# Editing a minibinder against a Lysinibacillus PadR domain

An arginine on one of the target's strands is the landmark of this site, with side chains from separate binder helices gathered around it. The target is the transcription regulator PadR N-terminal domain-containing protein from Lysinibacillus, and the binder is a helical, 77-residue miniprotein. Every structure and binding effect here is computed rather than measured.

Target sequence: MIDTYTCVKYNYLMDNKNNNTQYLKGLFEIAILMMLQKKTMYGYELTKELKESKCFSISDGSIYPILKRLTANDYVDVFSEEYEGRIRKYYRITDLGKALVENKLKELETILNYFEEIKGMD

Starting binder: DDLVRVRVSDDTTVEVTRRLYRAIRRRARKARSALRGISSDDKLEFAFMHLKEKSPELLKDRQTRRNAIAILKRLLQ

Folding the sequences together gives this model.
Amino acid sequence: MIDTYTCVKYNYLMDNKNNNTQYLKGLFEIAILMMLQKKTMYGYELTKELKESKCFSISDGSIYPILKRLTANDYVDVFSEEYEGRIRKYYRITDLGKALVENKLKELETILNYFEEIKGMD
Amino acid sequence: DDLVRVRVSDDTTVEVTRRLYRAIRRRARKARSALRGISSDDKLEFAFMHLKEKSPELLKDRQTRRNAIAILKRLLQ
């Protein structure tokens, strides 16, 4: 099965000057949570995975404020380990984060269905 | 390659090549800019992993990696 997507370009820090920044930020947060649902990751690892997906064009460091907010809101757990003389933080989605993802995906489906209704209006 | 001595604490100096020192400083500046307001631990982890990705040939030796980390820690305080 061939999976075709229209990728959303997102540059968190460089694109914050336009009016649709909150919309793109919300989509990017969901993408982060969905990646963490696949596996527990550390910050640099997550950055690389998101860049390689081709769904988002992200700047270096753009995920860290988002991870901080998601952790503060209990959508993500964080734990730290020492790794080769550095502190490495690992992030894991919580049950609350999974519920957020489910709700946001339903929201997107509803919006897309409405757009299809409008397109069918003549 | 020329060696650079870098003080990383009151009683510790480490050596790296000039090429590596320039790369370290570049990664530290990038991390400070890109991760403004983020903890020093996160900046260090990001900066070092970014250095490994961009300059793997400069970091093949374990002691050299430890020296680079020590310098990055100093620069990112």

Edits always refer to binder residues. Each variant is built on, and compared with, the best design so far, called the baseline.

## D42G

Problem: What's the predicted binding verdict on D42G?

Solution: Unfavorable, with much weaker binding expected. Binder D42, in helix 2, packs against target Y64 and K89 and forms a salt bridge with the lysine. Glycine offers neither side chain nor charge, which may explain why no reliable pose emerges. The baseline stays.

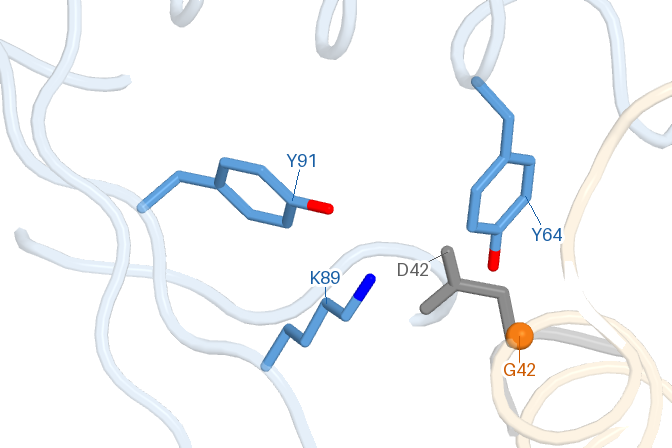
D42G is overlaid on the baseline pose, with the old side chain gray, the new residue orange, and target Y64, K89 and Y91 blue. Dashes in these pictures mark polar contacts in a single prediction; only those that persist from model to model count as bonds in the text.

## A34I and E45M

Problem: If the binder carried A34I and E45M, would its predicted binding get stronger?

Solution: No, it would weaken sharply. Binder A34, in helix 1, touches target D60, while E45, in helix 2, forms salt bridges with target R86 and R88. Isoleucine adds bulk and methionine removes the charge. The placement becomes uncertain, either edit could be responsible, and both are dropped.

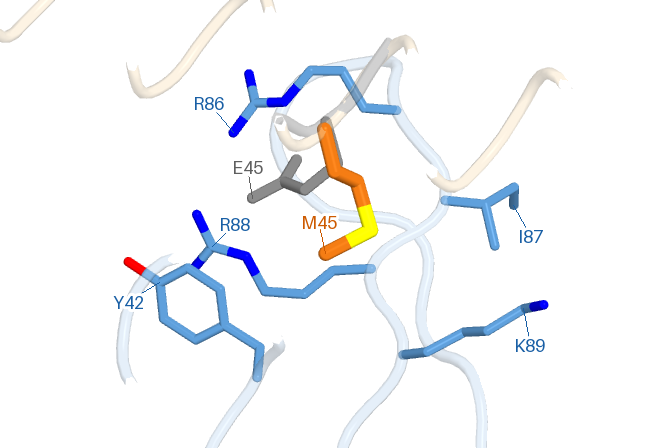
E45M is overlaid on the baseline pose near target R86 and R88.

## M49F and E53Q

Problem: Do M49F and E53Q help or hurt predicted binding?

Solution: They hurt badly. Both helix 2 positions face target Y44, with M49 packing against it and E53 hydrogen-bonding to it. A rigid ring may fit less well than methionine, or the lost charge may matter. With no dependable pose, the cause stays open. Neither edit is kept.

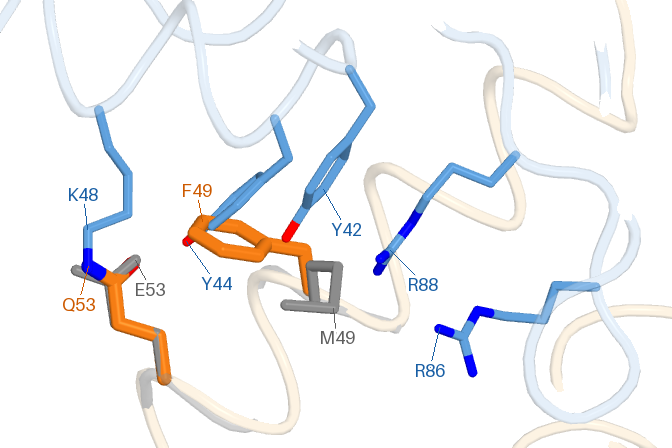
M49F and E53Q are overlaid on the baseline pose near target Y44 and K48.

## D42T and K73Y

Problem: How do D42T and K73Y affect the computed favorability of binding?

Solution: It falls steeply. Threonine cannot reproduce binder D42's salt bridge with target K89, and tyrosine replaces the helix 3 lysine that hydrogen-bonds to the backbone of target G85. The binder finds no convincing position. This echoes D42G, though K73Y may share the blame. Both are discarded.

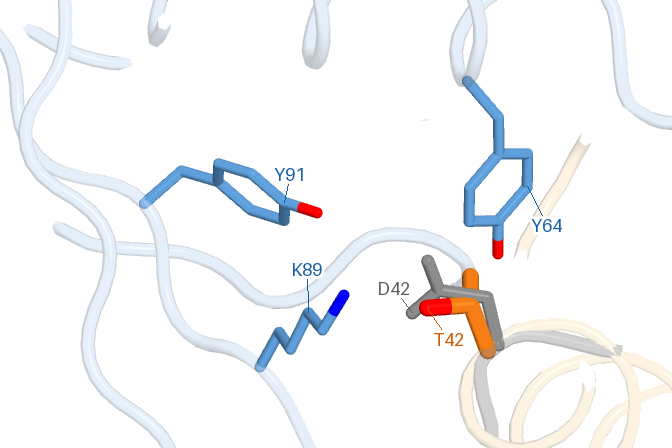
D42T is overlaid on the baseline pose beside target Y64 and K89.

## F48W

Problem: Is F48W predicted to be beneficial, detrimental or neutral?

Solution: Detrimental. Binder F48, in helix 2, rests against target R86, and aromatic rings often suit arginine. Tryptophan remains aromatic but leaves the pose uncertain, perhaps because it is too large. Phenylalanine stays.

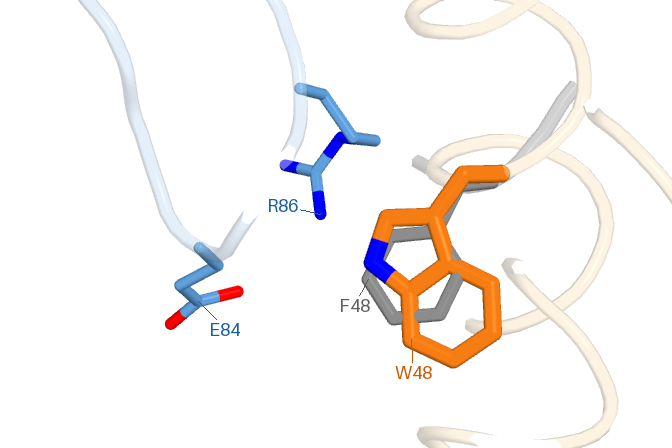
F48W is shown with target E84 and R86.

## F46H

Problem: What's the predicted binding verdict on F46H?

Solution: Unfavorable, with weaker binding expected. Binder F46, in helix 2, packs among target Y44, D60 and Y64. Histidine's smaller, more polar ring probably fills this space less well, and no firm pose results. The edit is dropped.

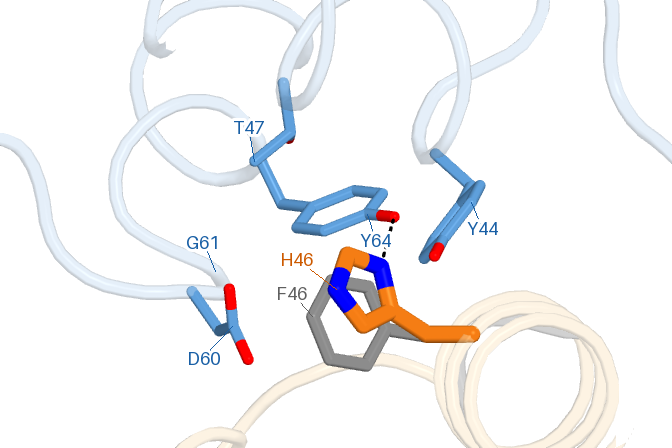
F46H is shown among target Y44, D60 and Y64.

## F46I

Problem: Would F46I make the predicted binding stronger?

Solution: No, it would become far weaker, and the placement is unreliable. Isoleucine is hydrophobic but lacks the flat ring that binder F46 sets against target Y44 and Y64. Histidine's milder penalty suggests that ring shape matters here. F46 remains.

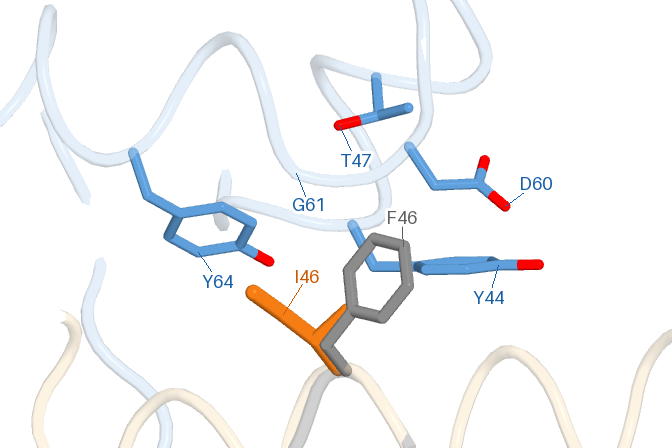
F46I is overlaid on the baseline pose among target Y44, D60 and Y64.

## F46Q and F48K

Problem: Do F46Q and F48K help or hurt predicted binding?

Solution: They hurt greatly. The binder loses its ring against the target's tyrosines and trades the ring on target R86 for a like charge. Either change could explain the lack of a trustworthy pose, and neither is carried forward.

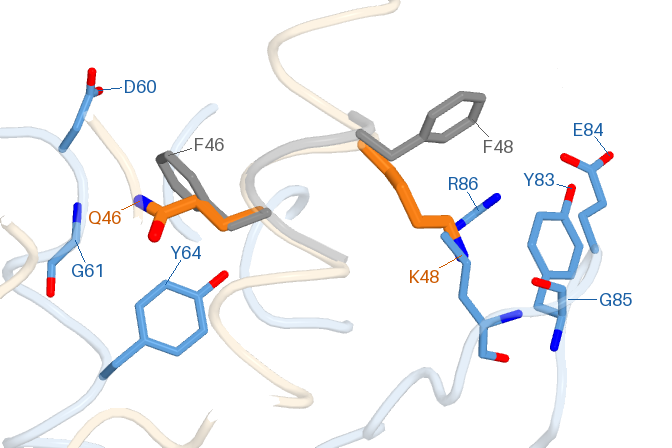
F46Q and F48K are overlaid on the baseline pose near target D60, Y64 and R86.

## R62K

Problem: How does R62K affect the computed favorability of binding?

Solution: It goes up. Binder position 62, in helix 3, stays positive and has no lasting contact with the target as either arginine or lysine, so the contacts do not explain the gain. R62K joins the baseline.

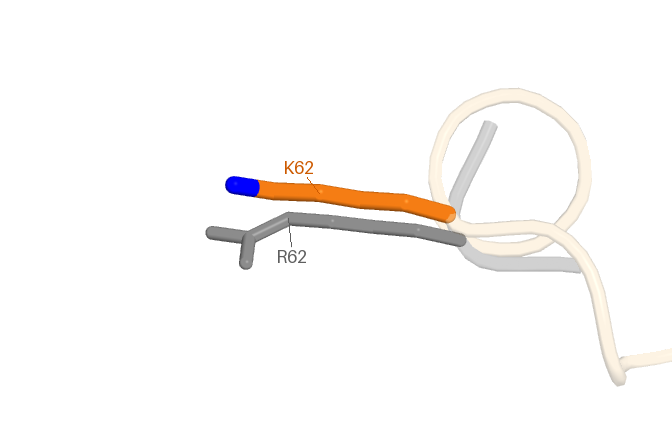
R62K is shown with no target residue close enough to draw.

## D41I

Problem: Is D41I predicted to be beneficial, detrimental or neutral?

Solution: Strongly detrimental. Binder D41, early in helix 2, packs against target I87. Another isoleucine looks like a natural partner, yet the pose becomes doubtful. That contact does not explain the loss, although aspartate often stabilizes the start of a helix. D41 stays.

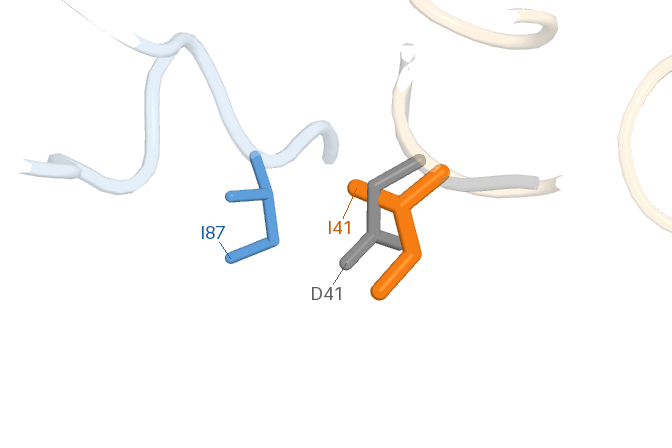
D41I is overlaid on the baseline pose beside target I87.

## E45K

Problem: What's the predicted binding verdict on E45K?

Solution: Unfavorable, with far weaker binding expected. Binder E45 pairs with target R86 and R88, and lysine likely turns that attraction into repulsion. No credible pose appears, and the edit is rejected.

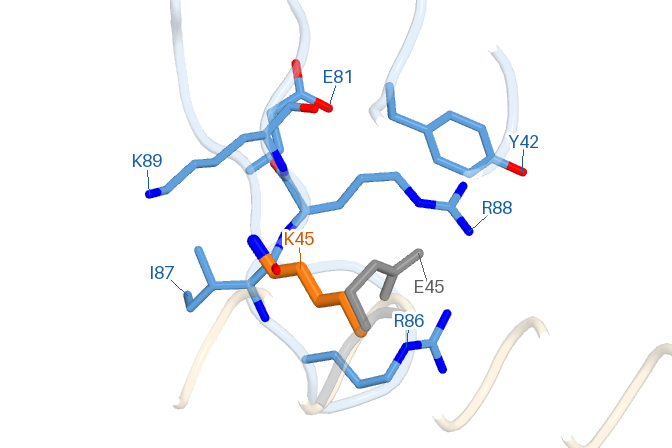
E45K is overlaid on the baseline pose near target R86 and R88.

## L35I

Problem: If the binder carried L35I, would its predicted binding get stronger?

Solution: No, it would weaken greatly, with no settled pose. Binder L35, in helix 1, lies against target G61 and Y64. Isoleucine is the same size but branches nearer the backbone, which may spoil a close fit or strain the helix. Leucine is retained.

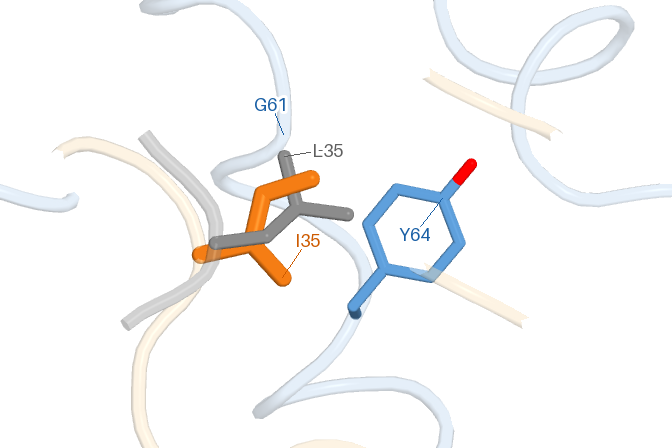
L35I is shown with target G61 and Y64.

## E45V

Problem: Does E45V help or hurt predicted binding?

Solution: It hurts. The salt bridges to target R86 and R88 disappear, and the binder adopts a different pose, with V45 against target A99 and L100. Together with the other variants at this position, this suggests that the negative charge anchors the original pose. E45 stays.

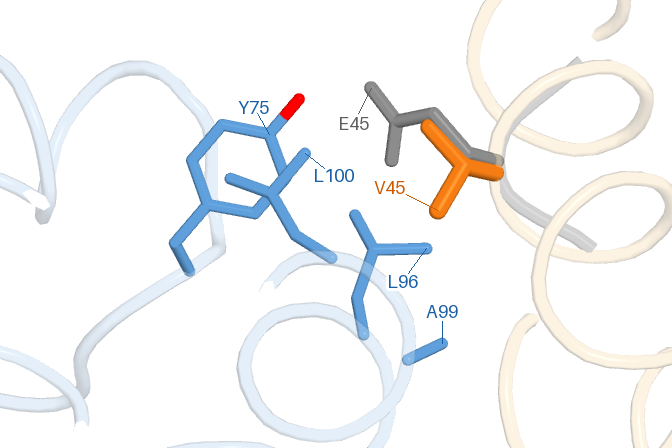
E45V is shown near target A99 and L100, with the old binder overlaid on the new pose.

## S39Q and F48R

Problem: How do S39Q and F48R affect the computed favorability of binding?

Solution: It drops sharply. Binder S39, in a loop, only grazes target K89, and glutamine adds length there. F48R replaces the ring on target R86 with a potentially repulsive charge. The pose is unresolved and the effects cannot be separated, so both edits are dropped.

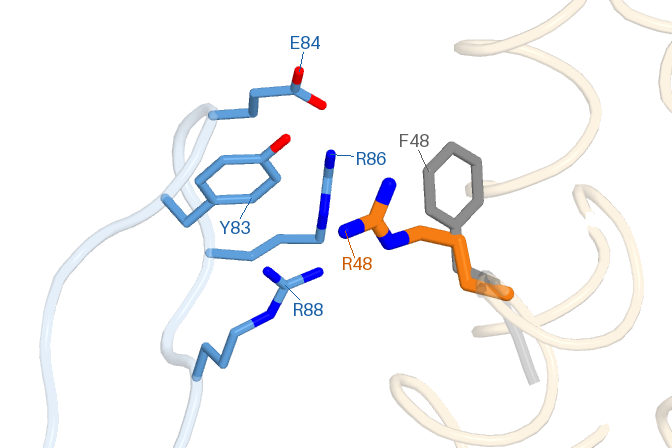
F48R is shown near target E84, R86 and R88.

## E53D

Problem: Is E53D predicted to be beneficial, detrimental or neutral?

Solution: Beneficial. Binder D53 preserves glutamate's hydrogen bond to target Y44, now packs against target Y44 and K48, and gains a salt bridge with that lysine. The shorter side chain seems to position the same charge better. E53D enters the baseline.

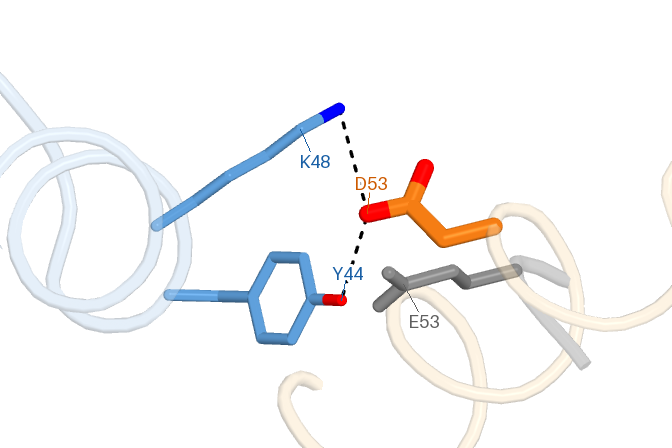
E53D is shown with target Y44 and K48.

## H50R and I69T

Problem: What's the predicted binding verdict on H50R and I69T?

Solution: Favorable, with stronger binding expected. In binder helix 2, R50 keeps histidine's packing on target Y44 and adds a hydrogen bond to it. It also reaches target D60 for a salt bridge, despite lying near the like charge of target K51.

In binder helix 3, T69 keeps isoleucine's packing on target R86, adds a hydrogen bond to it, and touches target G85. Elsewhere, binder F46 gains contact with target T47, and binder R65 forms a salt bridge with target E84, while binder K73 loses its hydrogen bond to target G85. The new polar contacts plausibly drive the gain, but neither edit can be credited alone. Both are kept.

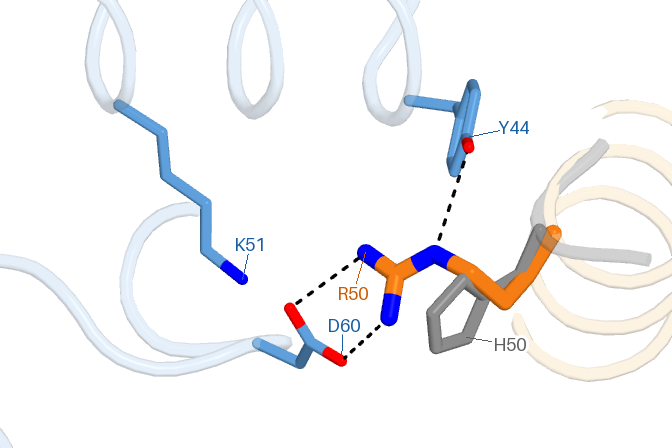
H50R is shown with target Y44, K51 and D60.

## A34S and R65K

Problem: Would A34S and R65K make the predicted binding stronger?

Solution: No, it would stay about the same. Binder position 34 only brushes target D60 and G61 as either alanine or serine. In helix 3, K65 merely skims target E84, losing arginine's salt bridge, and binder I38 loses contact with target P65. These contacts may be dispensable, or their loss may be offset. The baseline is unchanged.

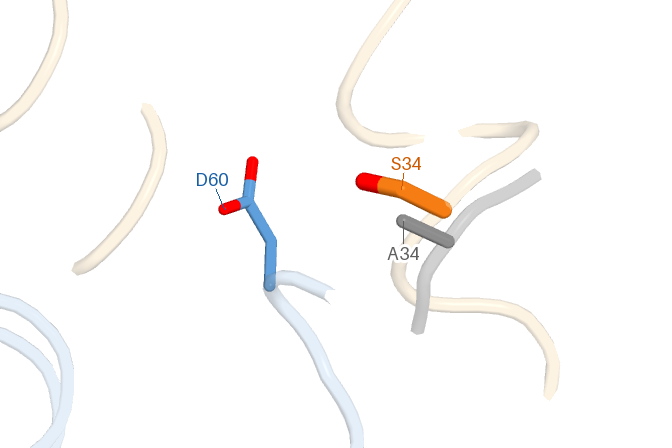
A34S is shown beside target D60.

## The resulting design

The best design carries H50R, E53D, R62K and I69T. It is predicted to bind far better than the starting binder, and its interface is modelled with confidence.

Final binder: DDLVRVRVSDDTTVEVTRRLYRAIRRRARKARSALRGISSDDKLEFAFMRLKDKSPELLKDKQTRRNATAILKRLLQ

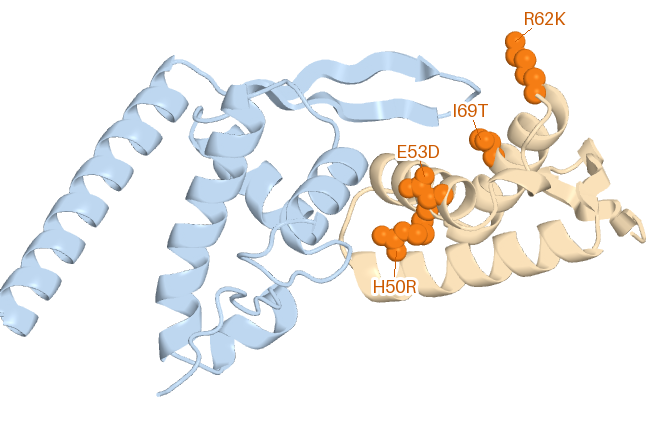
The whole final complex is shown with the target pale blue, the binder pale orange, and the side chains that differ from the start as orange spheres.

## What this target wants

The predictions favor an interface carried mainly by binder helix 2. They favor acidic side chains facing the target's positive charges: D42 for K89, E45 for R86 and R88, and the short D53 for K48. They also favor phenylalanine at binder position 46, against the target's tyrosines, and at 48, against target R86. Binder L35 and D41 are best retained.

Around target Y44, the preferred design combines packing from binder M49 with hydrogen bonds from binder R50 and D53. R50, which also pairs with target D60, is supported only together with the small, polar T69 beside target R86. Lysine is preferred at binder position 62 for reasons that remain unclear.

The predictions argue against removing or reversing the binder's acidic charges, replacing its interface phenylalanines, or putting isoleucine at positions 35 or 41.